Substitutions in a minibinder designed against a Lachnospiraceae single-stranded DNA-binding protein

The target was a single-stranded DNA-binding protein from Lachnospiraceae, or possibly one domain of it. Its site comprised several strands, their adjoining loops and part of a helix, and mixed arginines with aromatic and other nonpolar side chains.

Target sequence: MMNERKDVNEVCLVGRRVTDFLFSHSSWETDYYVADFVSERLSGIQDRIPVTVSERQREMLSRDRDGYVHIEGYFQSYNRIEQGRRRLVLSVFARTVDIAGRDKPAEENRIYLVGYVCKKTVYRITPAGMRITDILMAVNRPRRGTDYLPCISWGKYARIAAGFPVGERIWLSGRIQSRDYSKETKAGIPEVRTAYEVSAYEVDSMGT

Starting binder, a 73-residue helical design: MKSFKENLSRQKNLESEDEGIFGFAEDAFVALLEENGGKVTDEVIQKLEEYLSKYFIDEEVSKLVKALLEKYK

Predicted structure:
Amino acid sequence: MMNERKDVNEVCLVGRRVTDFLFSHSSWETDYYVADFVSERLSGIQDRIPVTVSERQREMLSRDRDGYVHIEGYFQSYNRIEQGRRRLVLSVFARTVDIAGRDKPAEENRIYLVGYVCKKTVYRITPAGMRITDILMAVNRPRRGTDYLPCISWGKYARIAAGFPVGERIWLSGRIQSRDYSKETKAGIPEVRTAYEVSAYEVDSMGT
Amino acid sequence: MKSFKENLSRQKNLESEDEGIFGFAEDAFVALLEENGGKVTDEVIQKLEEYLSKYFIDEEVSKLVKALLEKYK
């Protein structure tokens, strides 16, 4: 039975791989690879999400480039050196992957988190007048290490989240989303970058 | 440059914050349309407003529904 104090980081994605696999890193005599997967909402909006898989999972998935894939895992953060700078990188680390066939399934993008507010939340109003609150969650892994996950809440839950003190233990249910943005290089040339976040449908304090 | 703080700032600086919120409402709207033959009826609108009221206050629901009805004219 799950301990009430155990942090939770559970992701379910169903979608298609849209890039080749690129080598990421080696750990415990296994190589890991990253590719982008797309999960399409009923509205047609596409969430493009990087997924890290093992060499064995890569080999299985490489046999059917066009198939839909069911991924269960967790949302991972880590630092990577990029152009001489340390950057926070986010990806779904796959625990399991399964081929779901080539017929379009009901696509899924769900995340459930239990963890801690690790810095002061930021309550704000968007240009369209919608209430949002930015949350940075710290979610401890079972053995060691912590994932730092940028989250956003909105509506009634934005107001609830605005009241969370640093260190509050919270739960959050939502989806992983990607957003492109434009950033100028030193040469003044625009470059498109992608940010990832958890978009919370619901969030509240665990109490105690 | 700290990457997690920079990521949060970039997310705040883009119009996609509103796009994400409207996308949540749009997914609910499309699901209701599919259950009701694809037609925008008063019943579909009422069900959408009831659903969105679980997450948003009345002013926010009105903005979301207005934007969706405009898009699906």

All structures and binding effects described here were computed, not measured. Each design was made from, and compared with, the best one so far, called the reference. Substitutions always refer to the binder.

The first design carried p.Asp27Leu in helix 1, where the aspartate had packed against target Arg41 and hydrogen-bonded to target Ser43. It was predicted to impair binding. The pose shifted, and the leucine rested on target Leu42 instead. A hydrocarbon side chain cannot replace the carboxylate's hydrogen bonding, which probably explained the loss.

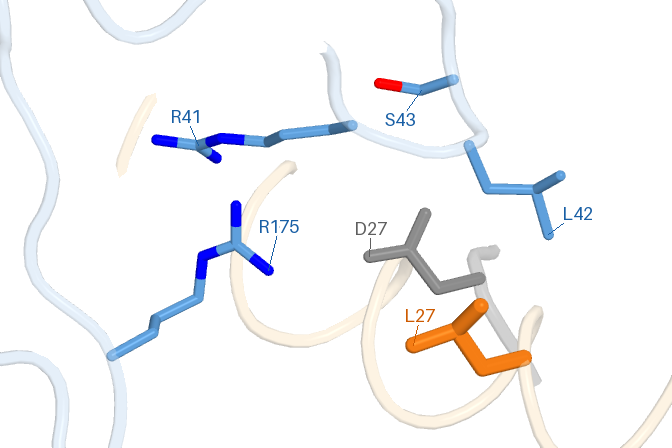
Close-up of p.Asp27Leu with target Arg41, Leu42 and Ser43 (old side chain gray, new one orange, target residues blue). Throughout, dashed lines are the polar contacts of just the one model drawn; only those that persist from model to model count as bonds in the text.

The second design combined p.Asp18Gly, p.Phe22Gly and p.Glu60Lys. Asp18 had hydrogen-bonded to target Thr126 and the Ala128 backbone, while Phe22 had no stable target contact. Glu60, in helix 3, had packed on target Met130 and held Arg131 by a salt bridge and a backbone hydrogen bond. A large loss was predicted, with no reliable pose. Charge reversal beside the arginine and helix-weakening glycines were both plausible causes.

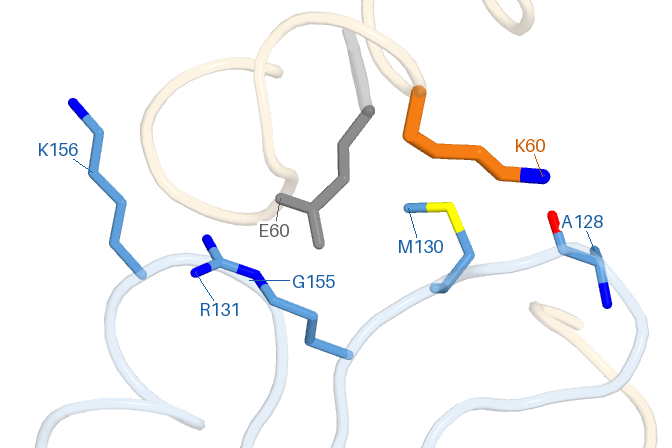
p.Glu60Lys overlaid on the reference pose, with target Met130 and Arg131.

Next came p.Phe24Leu, p.Glu26Ser and p.Phe56Met. In helix 1, Phe24 had lain against target Trp154 and Tyr201, and Glu26 against Ser43; the binder's loop residue Phe56 had contacted target Met130, Trp154 and Gly155. The design was predicted to bind far worse and could not be placed with confidence. Removing both rings from around the tryptophan may have been responsible, although no substitution was isolated.

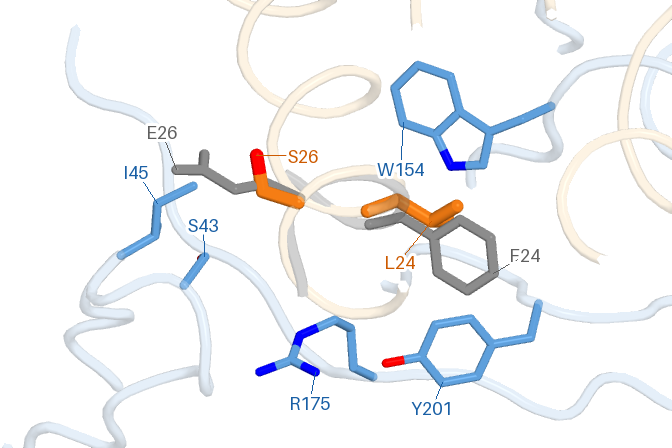
p.Phe24Leu and p.Glu26Ser with target Ser43, Trp154 and Tyr201.

The combination of p.Phe4Val, p.Phe24Lys and p.Glu60Tyr changed a helix 1 residue lacking steady target contact, the ring on target Trp154 and Tyr201, and the acid paired with target Arg131. It was predicted to be strongly deleterious, leaving the binding mode unresolved. Either a charge on the aromatic patch or the missing salt bridge could have accounted for this.

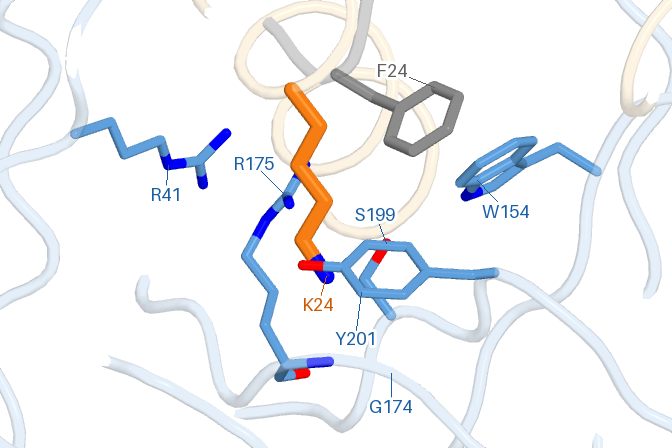
p.Phe24Lys overlaid on the reference pose, with target Trp154, Arg175 and Tyr201.

In the fifth design, p.Glu60Ser alone replaced the partner of target Met130 and Arg131. Binding was predicted to be severely impaired, and no dependable complex emerged. Serine is polar but short and uncharged, so the glutamate's reach, charge or both appeared necessary.

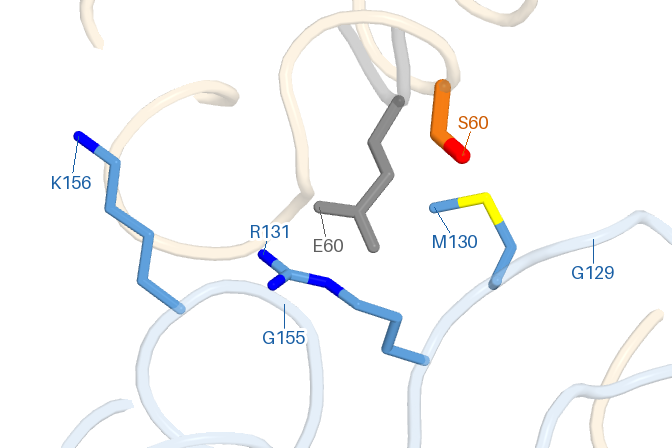
p.Glu60Ser overlaid on the reference pose, with target Met130 and Arg131.

The sixth design joined p.Arg10Gln, p.Glu17Thr and p.Ile57Val. Arg10 had no persistent target contact. Glu17, in helix 1, had formed salt bridges with target Arg124 and Arg179, and Ile57, in the loop, had packed on target Arg131 and Lys156. The set was predicted to be neutral and was not retained. Thr17 hydrogen-bonded to Arg179 and stayed against target Ile132 and Ile152, while Val57 kept the isoleucine's partners. New packing of binder Gln10, Phe4 and Leu14 on target Tyr181, Lys119 and Arg124, respectively, may have offset the lost salt bridges.

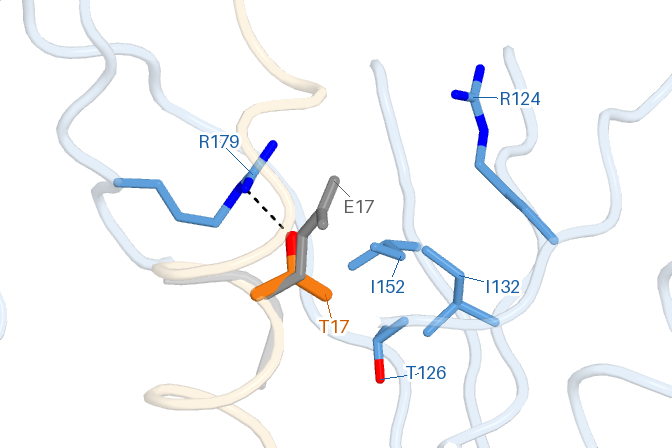
p.Glu17Thr with target Arg124, Ile132, Ile152 and Arg179.

The substitution p.Ile21Thr altered a helix 1 residue that had rested on target Met130 and Trp154. Predicted binding was essentially unchanged, and the reference stood. Threonine only grazed these residues and target Ile132, and binder Tyr55 lost contact with Trp154. Close packing at position 21 therefore seemed dispensable.

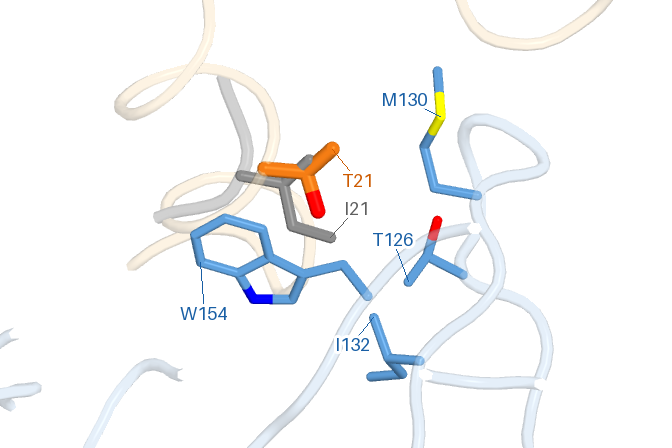
p.Ile21Thr with target Met130, Ile132 and Trp154.

With p.Glu26Pro, proline took the place of the helix 1 glutamate that had touched target Ser43. The result was a large predicted loss, without a credible pose. Proline lacks a backbone amide hydrogen, so distortion of the helix was a likelier cause than removal of that modest contact.

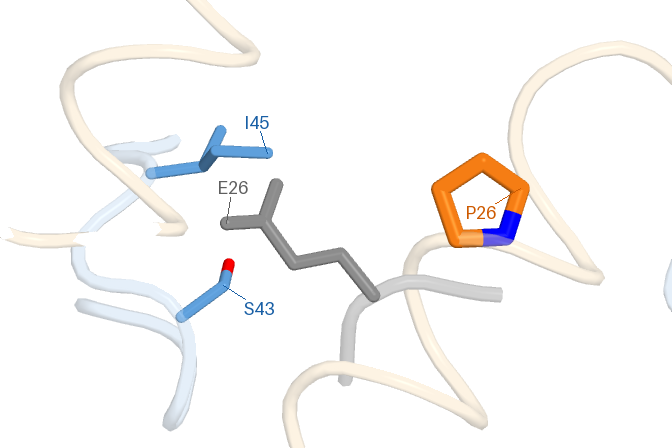
p.Glu26Pro overlaid on the reference pose, with target Ser43 and Ile45.

The ninth design, p.Phe24Ala, reduced the side chain facing target Trp154 and Tyr201 to a methyl group. It was predicted to bind much worse, and its position on the target was uncertain. Because alanine suits helices, the loss pointed to the missing aromatic packing.

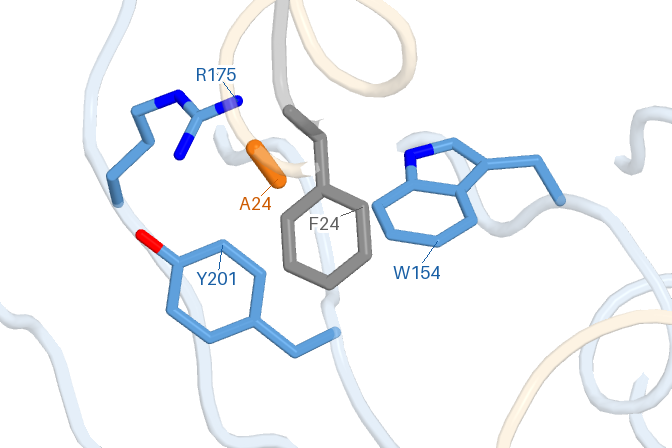
p.Phe24Ala overlaid on the reference pose, with target Trp154, Arg175 and Tyr201.

Alanine was also introduced by p.Glu60Ala, at the residue contacting target Met130 and Arg131. This was predicted to be highly deleterious, again with no trustworthy pose. Together with the serine result, it suggested that the glutamate's interactions mattered more than helix preference.

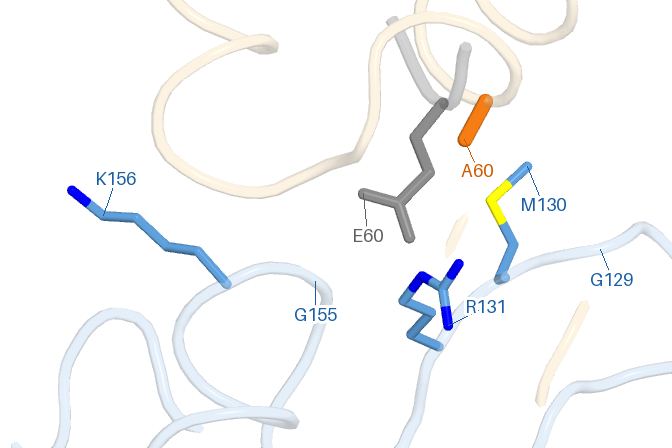
p.Glu60Ala with target Met130, Arg131 and Lys156.

The neighboring substitution p.Glu59Asp shortened a helix 3 side chain that had made no lasting target contact. It was predicted to improve binding, and the design became the reference. The pose shifted, and Asp59 formed a salt bridge with target Arg131, alongside binder Glu60. The shorter, less flexible acid may have held its charge in a better position.

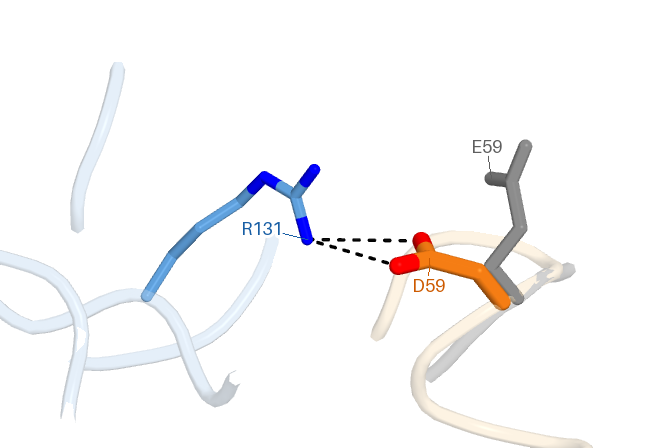
p.Glu59Asp with target Arg131.

On this background, the twelfth design added p.Leu14Lys, p.Tyr55Phe and p.Ile57Phe. Leu14, in helix 1, had packed on target Gln177 and Arg179 and made a backbone hydrogen bond with Asp180. Tyr55, in helix 2, had contacted target Tyr157, Tyr201 and the Lys156 backbone, while Ile57 had touched only Arg131. A predicted gain made this the new reference. In a shifted pose, Lys14 lay on target Pro127, and Phe55 kept Tyr157 and the backbone bond but left Tyr201. Phe57 spread across target Arg131, Gly155, Lys156 and Arg159. An aromatic face suits such long cationic side chains, but the gain could not be assigned to one substitution.

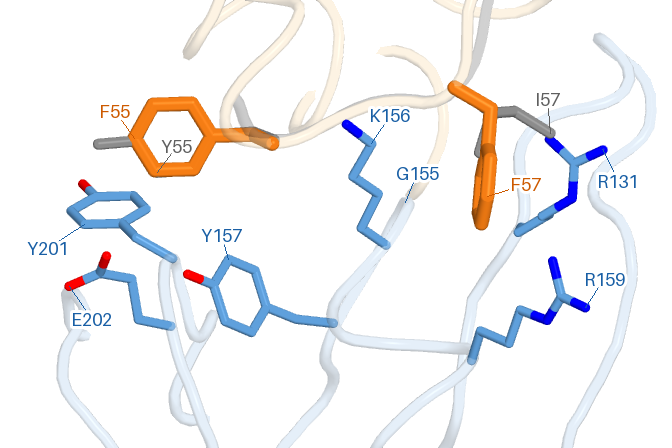
p.Tyr55Phe and p.Ile57Phe with target Arg131, Lys156, Tyr157 and Arg159.

Helix 1 then received p.Ser9Thr, p.Ile21Trp and p.Val30Tyr. Ser9 had no regular target partner, Ile21 had contacted target Met130 and Trp154, and Val30 had contacted target Leu42 and Ser43. The design was predicted to bind worse. Both new rings kept the old partners and Thr9 reached target Gln46, but the pose moved. Binder Lys14 left target Pro127, Glu17 lost its salt bridge to Arg124, and Asp18 lost its hydrogen bond to Thr126. The added bulk may have displaced the helix.

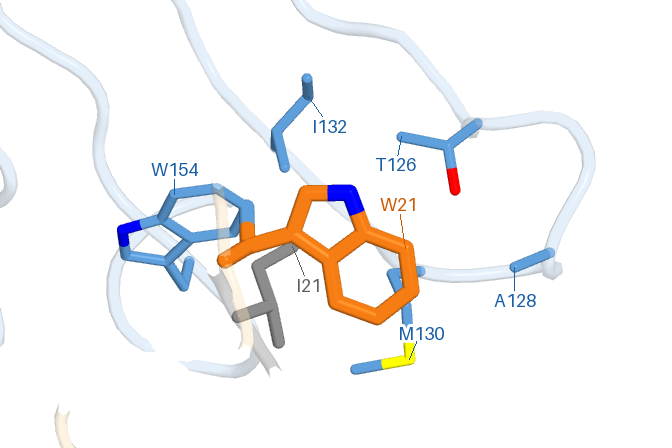
p.Ile21Trp with target Thr126, Met130 and Trp154.

The substitution p.Gly23Ala added a methyl group where helix 1 had only brushed target Arg41 and Ile45. No appreciable change in binding was predicted, and the reference was kept. Alanine made similarly faint contact with these residues and target Ser43, suggesting room for a methyl but little for it to grip.

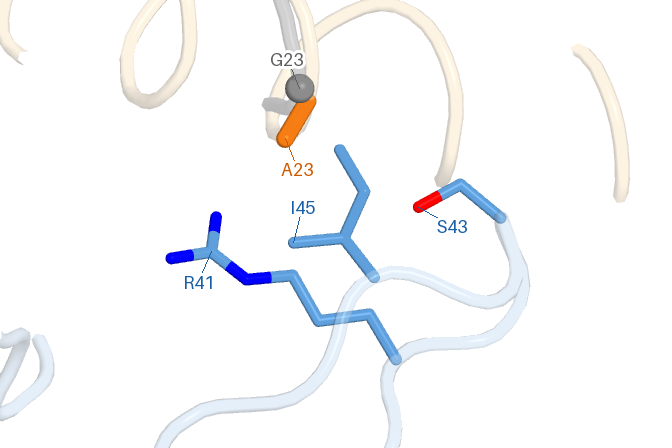
p.Gly23Ala with target Arg41, Ser43 and Ile45.

The fifteenth design contained p.Lys14Arg, p.Phe24Asn and p.Glu60Arg. The original residues had engaged target Pro127, the Trp154 and Tyr201 rings, and Met130 and Arg131, respectively. The combination was predicted to impair binding greatly, and no convincing pose was found. This agreed with the single substitutions at positions 24 and 60, and revealed little about Arg14.

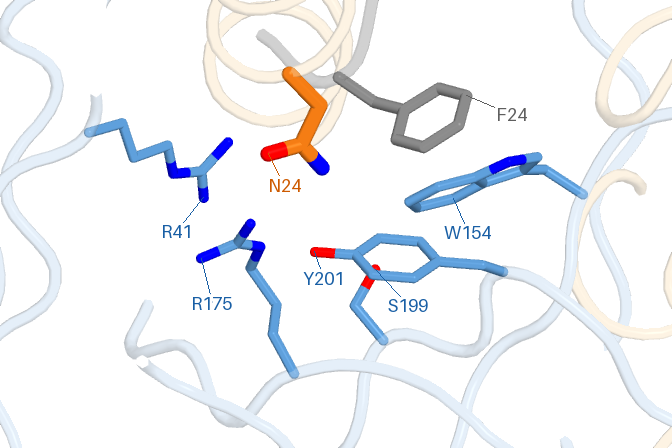
p.Phe24Asn overlaid on the reference pose, with target Trp154, Arg175 and Tyr201.

Another design combined p.Phe22Leu, p.Ser53Ile and p.Phe56Lys. Phe22 had skimmed target Ala128 and Met130; Ser53, in helix 2, had made a backbone hydrogen bond to target Lys156; and Phe56 had packed on target Met130, Trp154 and Gly155. The predicted loss was large, and the complex was poorly defined. Placing lysine on a nonpolar patch was a plausible, though unisolated, cause.

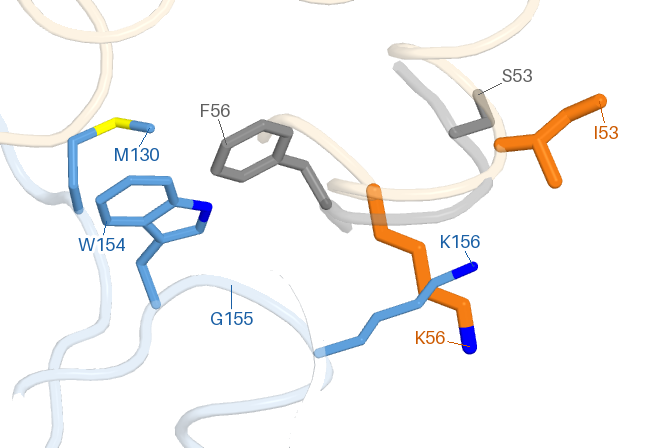
p.Phe56Lys and p.Ser53Ile overlaid on the reference pose, with target Met130, Trp154 and Lys156.

The seventeenth design carried p.Gly23Gln, p.Ser53Gln and p.Glu60His. Gly23 had lightly touched target Arg41 and Ile45, Ser53 had bonded through its backbone to target Lys156, and Glu60 had paired with target Arg131. It was predicted to bind far worse, with no well-supported pose. Losing Glu60 could have sufficed, so the effect of the glutamines remained unknown.

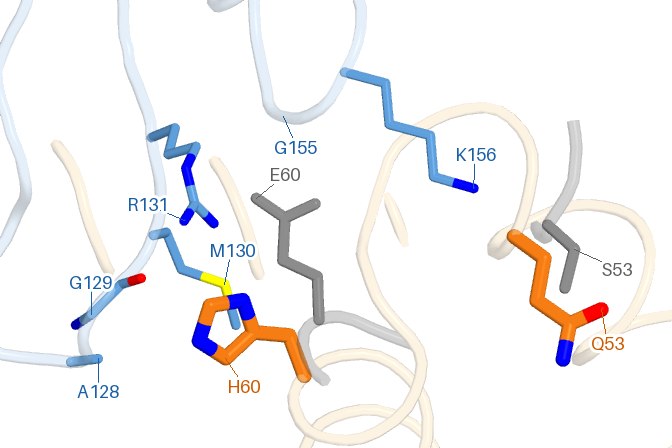
p.Glu60His and p.Ser53Gln with target Met130, Arg131 and Lys156.

The best design overall was the twelfth, carrying p.Leu14Lys, p.Tyr55Phe, p.Ile57Phe and p.Glu59Asp. It had a confidently modelled interface and was predicted to bind better than the starting binder.

Final sequence: MKSFKENLSRQKNKESEDEGIFGFAEDAFVALLEENGGKVTDEVIQKLEEYLSKFFFDDEVSKLVKALLEKYK

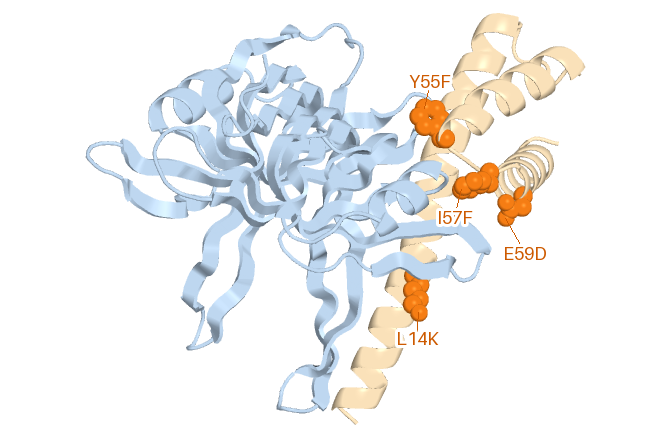
The final complex, with the target pale blue, the binder pale orange and side chains differing from the start as orange spheres.

The predictions favored a binder that covered the target's nonpolar patch with aromatic rings and met its arginines with acids. Binder Phe24, on target Trp154 and Tyr201, and Glu60, at target Arg131, had the clearest support, with Asp59 reinforcing the latter. Binder Asp27 was preferred to leucine beside target Arg41 and Ser43. Phe56 on target Met130 and Trp154, Phe57 against target Lys156 and Arg159, and Asp18 at target Thr126 also belonged to the favored interface, though none was tested alone. Binder position 21 tolerated threonine, and position 23 alanine. The predictions argued against replacing Phe24 or Glu60, against proline within helix 1 and, less certainly, against bulky rings at positions 21 and 30 together.